The target is an extracellular membrane CFEM domain-containing protein from Xylariales.

Target sequence: MKSFHLATALATAGLLPATQATWCQLFYDDACTNSANGDTNFDCYNFDVFGSGGGFIQCHSTPNNNQQCLVHRCDDASCEGFSAYVVDADRSCINMKGAGPYYQLFLV

Starting minibinder sequence: MSRAEEIAEEVKEKAEEDKDKLKKRDVIPAILAVAVKNNASEEEAFEVLELLADEYGLDEKLKERFKKNYKELINQ

Backbone model:
């Protein structure tokens, strides 16, 4: 059984450390400048399949560390058929070798 | 404990942490993610799949999809 005594730590610290955030955005272009979904951030720990017509992905992490996202480019909303890619969360613009039509992201 | 057994245990820990979000079919991506994290060989990853298949109800169609995807993933 996991016991959590955060109340004591929160009362004494007064500040919480920054949480880990790892997310991606989808783009139409190979420079990742023409957003397919506006300014929407998709968490790399999001099990929901989402729609995007983008074919290029750019992933970020805060803090800036060696995080990676497992990216499924899904054939449809069920995501039973997909292509898989490991994408570094280092702001590189990565070609998904196709444009959606759906995605699912996982943290590696 | 073998390397594959250690990886399989890590997958189960990840699944437990996320049980409110993880569905049975989502165990495939969890196996892929953890196997990649551990730089598992093709043989090790397939062994992890077999260790977990009965517990998560993975049928032969899902196993074949995993094998295809892992082969493609490590050959990128």
């Amino acid at each position: 059984m996991k016991s959590f005594h955060l109340a004591t730590a929160l009362a004494t610290a007064g500040l919480l450390p920054a949480t880990q955030a790892t997310w991606c955005q989808l783009f139409y272009d190979d420079a990742c400048t023409n957003s397919a979904n506006g300014d929407t951030n998709f968490d790399c720990y999001n099990f929901d399949v989402f729609g995007s017509g983008g074919g290029f992905i750019q992933c970020h992490s805060t803090p800036n560390n060696n995080q990676q996202c497992l990216v499924h480019r899904c054939d449809d909303a069920s995501c039973e058929g997909f292509s898989a890619y490991v994408v570094d969360a280092d702001r590189s613009c990565i070609n998904m070798k196709g444009a959606g039509p759906y995605y699912q992201l996982f943290l590696v | 404990m073998s390397r594959a057994e250690e990886i399989a245990e890590e997958v189960k820990e990840k699944a437990e942490e996320d049980k409110d979000k993880l569905k049975k079919r989502d165990v495939i991506p969890a196996i892929l993610a953890v196997a990649v994290k551990n730089n598992a060989s093709e043989e090790e990853a397939f062994e992890v799949l077999e260790l977990l298949a009965d517990e998560y109800g993975l049928d032969e169609k899902l196993k074949e999809r995993f094998k295809k995807n892992y082969k493609e993933l490590i050959n990128q």

Nothing here is measured in a laboratory: every structure and every effect is a computed prediction.

I28V/Q76F may leave the binder far less able to bind the target than the starting design. The binder's I28, on helix 2, only grazes target F82, and its terminal Q76 lies lightly against target A84, Y85 and V86. The variant cannot be placed reliably on the target, so neither the shorter side chain nor the new ring can be singled out. The starting sequence remains the working design.

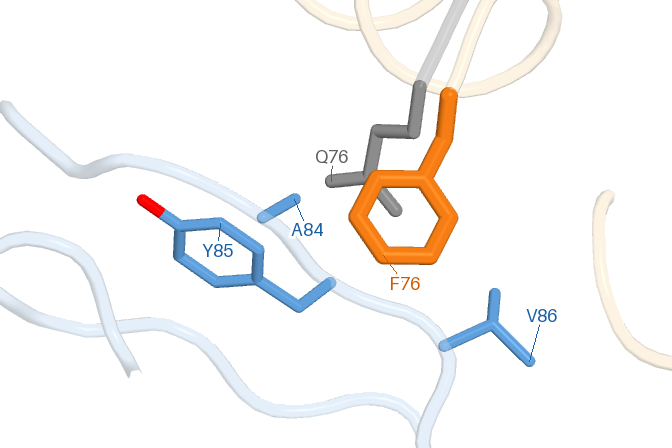
Q76F beside target A84, Y85 and V86, with the old side chain in gray, the new one in orange and target residues in blue. Here and below, any dashes link polar atoms that lie close in one sampled model; the discussion ignores those that don't recur across predictions.

Modelling L73S/Q76L suggests poorer binding, and the pair is set aside. The binder's L73, on helix 4, rests on target strand residues L70, A84 and Y85. A small, polar serine would probably leave this largely nonpolar patch uncovered, although the variant yields no dependable structure and Q76L may share the blame.

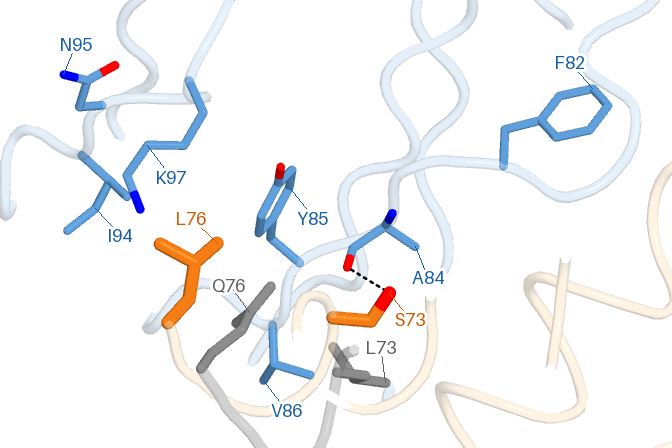
L73S/Q76L near target F82, A84, Y85 and V86.

With D26S/A30L, the predicted complex seems more tightly bound. In the binder loop before helix 2, D26 donates or accepts a hydrogen bond with target Q104; S26 instead forms a backbone-to-backbone hydrogen bond with target S78 and lies against E80. Removing a negative charge so near a glutamate plausibly helps. On helix 2, L30 reaches target F47, where alanine has no lasting contact. Elsewhere, binder K21 gains a salt bridge to target D48, and binder R25 and I28 settle against target V49 and F82 respectively, while contacts with target H72, V86 and the E80 backbone are lost. The credit cannot be divided, and both substitutions enter the working design.

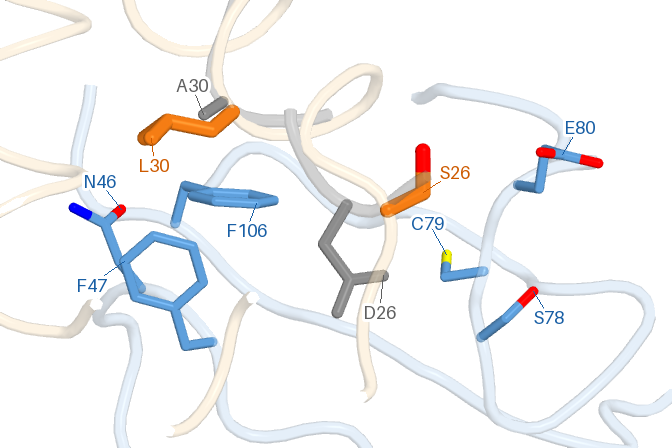
D26S/A30L with target F47, S78 and E80, the old binder overlaid on the new pose.

The D59S/L62Q variant is predicted to bind less strongly than the working design and is dropped. Binder loop position 59 has no persistent target contact as either aspartate or serine. On helix 4, L62 leans against target E80, and glutamine keeps that contact while adding a hydrogen bond, so the contacts alone do not explain the decline.

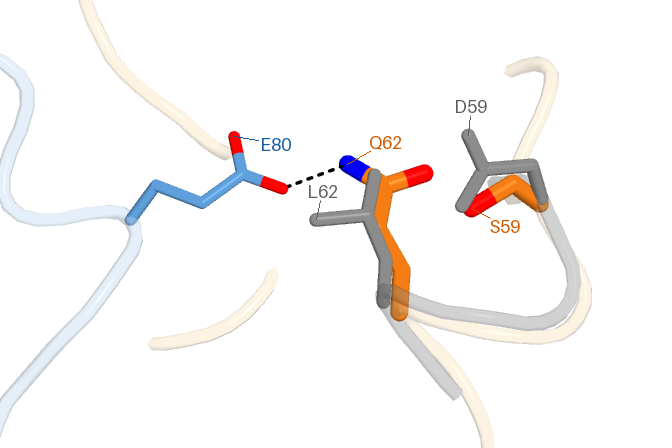
D59S/L62Q shown with target E80.

Carrying L62Q alone, the binder forms a modelled interaction that is weaker than that of the working design. D59S is therefore not needed for the loss. Q62 again hydrogen-bonds to target E80, and binder L73 gains contact with target V86. Perhaps the new bond fails to repay the cost of stripping water from two polar groups, whereas leucine can simply cover the glutamate's carbon chain. L62 stays.

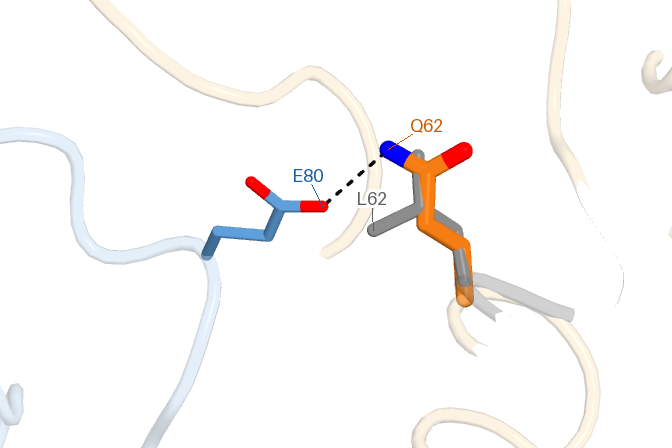
L62Q beside target E80.

K14E/E42L may leave the binder about as able to bind the target as the working design. Binder position 14, on helix 1, only brushes target F47 with either charge, and position 42, on helix 3, makes no sustained contact before or after. Binder R65 and L73 pick up contacts with target F82 and V86 respectively, without evident benefit. The pair is not kept.

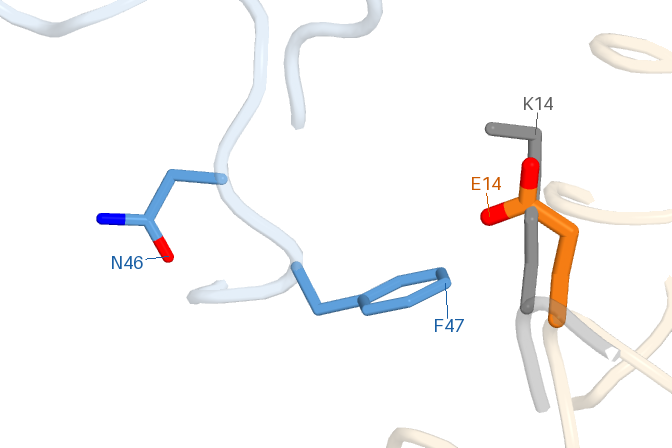
K14E near target N46 and F47.

Modelling L30W suggests much poorer binding. Tryptophan still meets target F47, but the binder loop lets go: R25 leaves target V49, and S26 loses both its backbone bond to target S78 and its contact with E80. New contacts with target H72 and V86 do not compensate. The large indole probably changes how helix 2 sits, at the loop's expense, and L30 is retained.

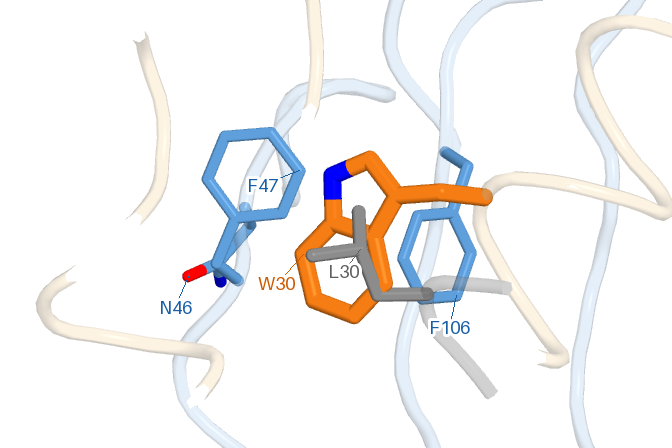
L30W among target N46, F47 and F106.

With V36L, the computed complex seems far more loosely bound, and the working design stands. Both side chains touch target V108 from helix 2, and the differences appear farther away. Binder S26 again separates from target S78 and E80, and binder P29 trades target C79 for H72, although binder R25 gains a hydrogen bond to the backbone of target F47. As with L30W, a large loss accompanies the release of S26, but the local contact does not reveal why leucine causes it.

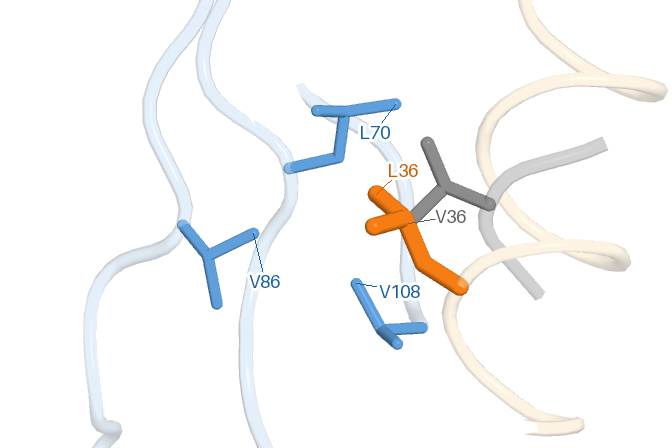
V36L near target L70, V86 and V108.

The K14E/D18N/V36R variant is predicted to bind more strongly than the working design, and replaces it. On helix 1, E14 touches target M1 and hydrogen-bonds to Y45, while N18 lies against target F47 as aspartate does. R36 gives up target V108 and only skims Q68 and V86. A neutral amide may suit the aromatic ring of F47 better than a carboxylate, but no substitution is isolated here. The acceptance of arginine also argues against size alone as the trouble with V36L.

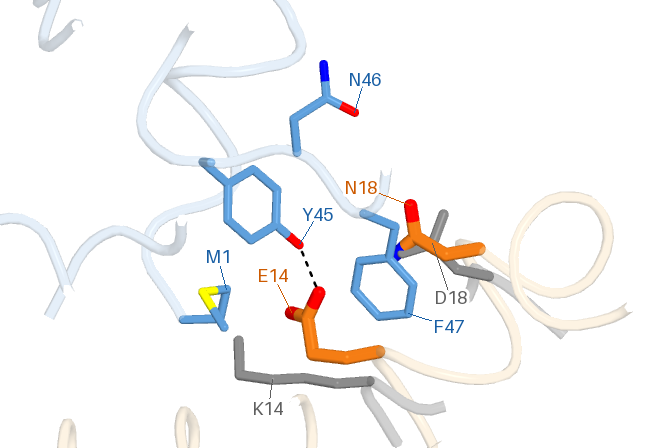
K14E/D18N with target M1, Y45, N46 and F47.

Carrying R25M, the binder is expected to form a stronger interaction than the working design does. Arginine at this loop position contacts target V49, whereas methionine covers both V49 and F47. A flexible, uncharged side chain seems a better match for these two hydrophobic residues than one ending in a charged group. M25 is carried forward.

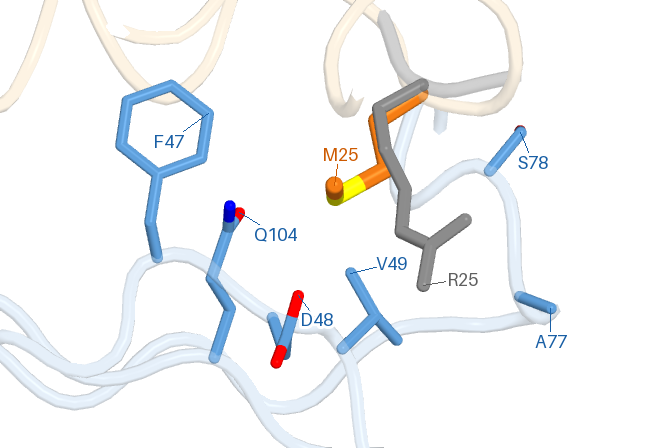
R25M beside target F47, D48 and V49.

E14Y/L32F may leave binding about as strong as in the working design. On helix 2, L32 touches target F82, and phenylalanine extends that contact to L70, H72 and A84. Y14 exchanges the hydrogen bond to target Y45 for contact with F47. Meanwhile, binder K21, L22 and I28 lose their packing against target D48, F47 and F82 respectively. Gains and losses appear to cancel, and the pair is not adopted.

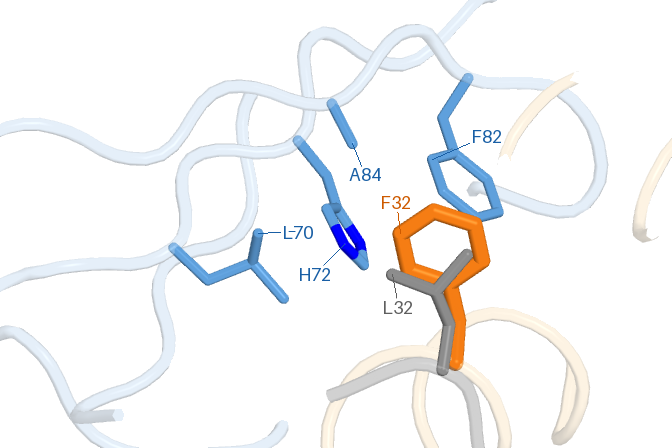
L32F among target L70, H72, F82 and A84.

Modelling N69W suggests far poorer binding, so asparagine stays. From helix 4, N69 both rests against target F82 and hydrogen-bonds to its backbone. Tryptophan lacks the compact amide and needs much more room, which probably spoils this close approach to the strand. No trustworthy structure of the variant complex is available to confirm that.

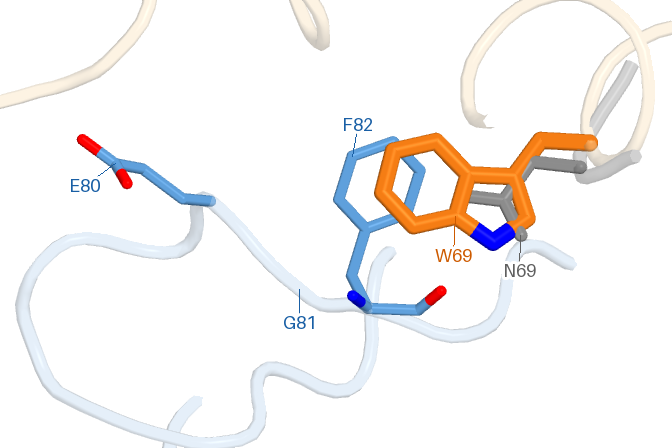
N69W beside target E80, G81 and F82.

With L22I/R65V, the predicted complex seems much more loosely bound, and neither change is kept. In the working design, L22 on helix 1 contacts target F47, and R65 on helix 4 forms a salt bridge with target E80. Valine cannot make that bridge, and both new residues are β-branched, which helices tend to disfavor. The variant's placement is uncertain, and either substitution could be responsible.

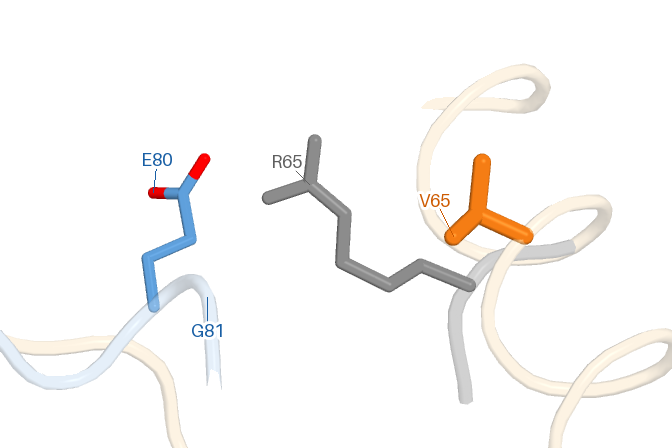
R65V near target E80 and G81, the variant overlaid on the earlier design's pose.

The N18H/L32A/L52A variant is computed to bind far less strongly than the working design and is discarded. H18 preserves the contact with target F47, but A32 scarcely reaches target H72 and F82, the latter a firm partner of leucine. Position 52, on helix 3, has no regular target contact, though shortening it could loosen the binder's own fold. Lost hydrophobic cover at position 32 is a likely contributor, without being isolated.

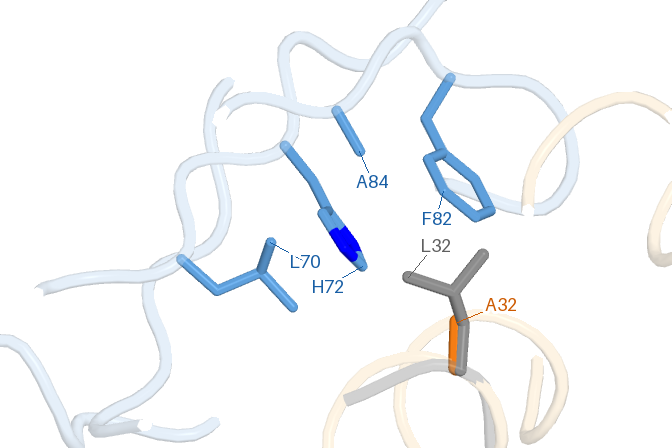
L32A facing target L70, H72, F82 and A84.

Carrying E14I, the binder forms a predicted interaction that roughly matches that of the working design. Isoleucine forfeits the hydrogen bond to target Y45 and only grazes F47. Binder K21 also stops packing against target D48, and binder R65 loses its salt bridge to target E80, so these contacts appear dispensable in this setting. E14 remains.

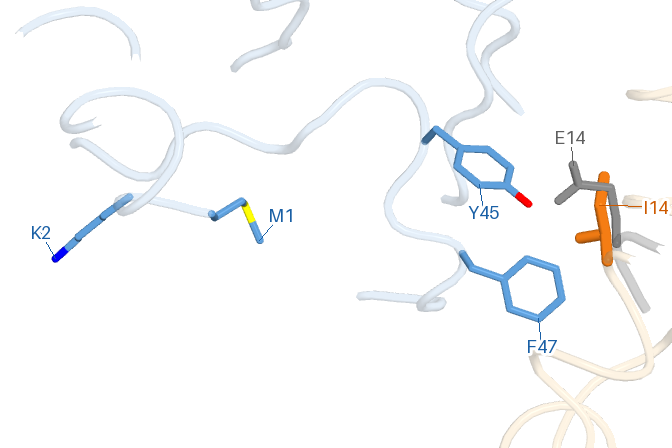
E14I near target M1, K2, Y45 and F47.

E14D may leave the binder about equally able to bind the target. Aspartate keeps the charge but is one carbon shorter, and it merely brushes target Y45 and F47 without the hydrogen bond. This supports the view that binder position 14 is a tolerant site at the rim of the interface. The working design is unchanged.

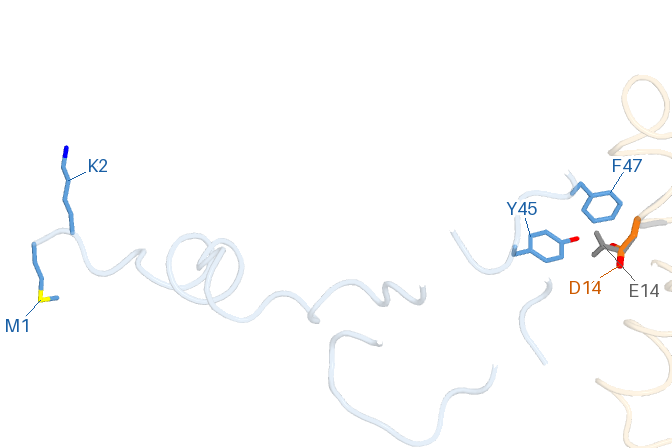
E14D near target M1, K2, Y45 and F47.

Modelling L32K/R36P suggests much poorer binding, and the pair is rejected. In the working design, these helix 2 residues lie against target F82 and V86 respectively. Lysine would bring a charge to a nonpolar contact, and proline would interrupt the helix's backbone hydrogen bonding. Either could do the damage, and the variant has no reliable binding arrangement to examine.

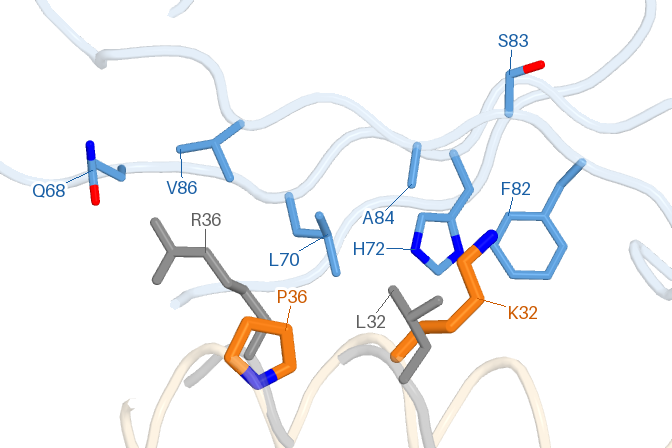
L32K/R36P with target L70, H72, F82 and V86, the variant overlaid on the earlier design's pose.

With R65E, the modelled complex seems far more loosely bound. The salt bridge to target E80 disappears, and E65 finds no stable partner. The binder shifts, its K21 and M25 losing their packing against target D48 and V49. Since the E14I variant loses the same bridge at little cost, repulsion between the two glutamates is a likelier cause than the missing bridge alone. R65 is retained.

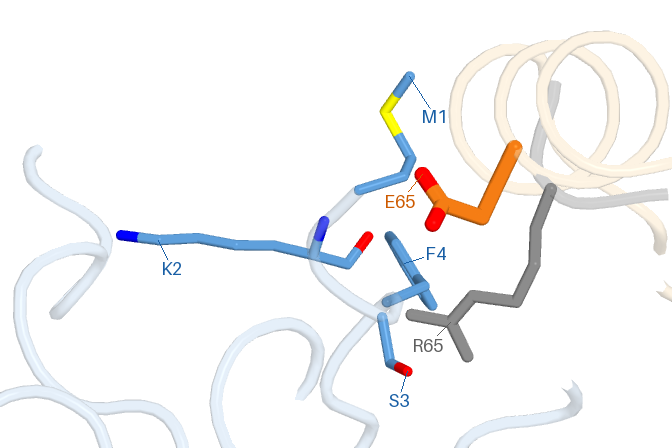
R65E with target M1, K2, S3 and F4, the old binder overlaid on the new pose.

The M25D variant is predicted to bind far less strongly than the working design and is not kept. Methionine covers target F47 and V49, whereas aspartate would offer little nonpolar surface and bring a negative charge near target D48. This is an inference, since the variant cannot be positioned with confidence, but it fits the order of preference: methionine, then arginine with its long carbon stem, then aspartate.

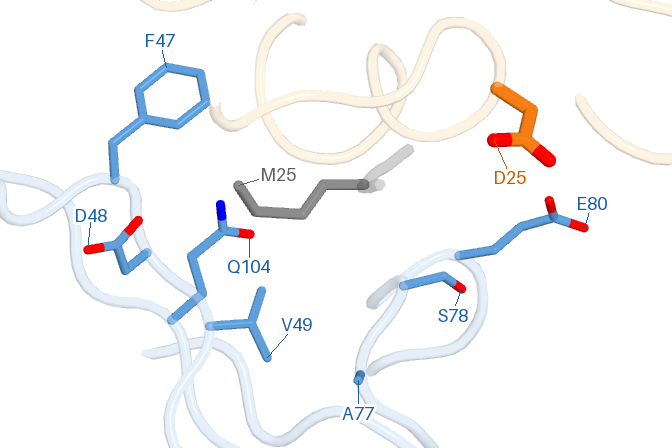
M25D near target F47, D48 and V49, the variant overlaid on the earlier design's pose.

The best design overall carries K14E/D18N/R25M/D26S/A30L/V36R. It is predicted to bind far better than the starting design, and its interface is modelled with confidence.

Final sequence: MSRAEEIAEEVKEEAEENKDKLKKMSVIPLILAVARKNNASEEEAFEVLELLADEYGLDEKLKERFKKNYKELINQ

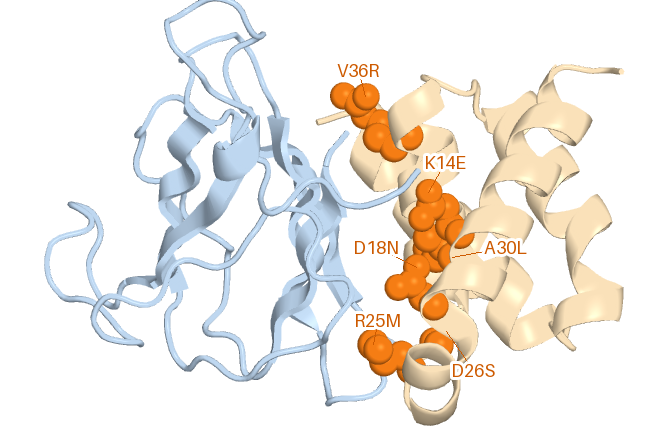
The whole final complex, with the target in pale blue, the binder in pale orange and side chains that differ from the start as orange spheres.

The predictions favor a binder that covers two target phenylalanines. Target F47 is surrounded by binder N18, K21, L22, M25 and L30, with the clearest preferences being a flexible hydrophobic side chain at 25 and a moderately sized one at 30. Target F82 is met by binder I28, P29, L32 and N69. Here position 32 appears to want a substantial hydrophobic residue, leucine or phenylalanine, and position 69 a compact amide that can bond to the target backbone. Leucine at binder position 73 extends the cover to target L70, A84 and Y85.

Along the target loop from S78 to E80, the favored binder has a small, neutral S26 making a backbone hydrogen bond, a nonpolar L62 and a positive R65. Binder position 14 accepts varied chemistry. The predictions disfavor acidic residues at binder positions 25 and 65, tryptophan at 30 and 69, glutamine at 62 and leucine at 36, and they give no reward for extra contacts that come with the release of S26 from the target.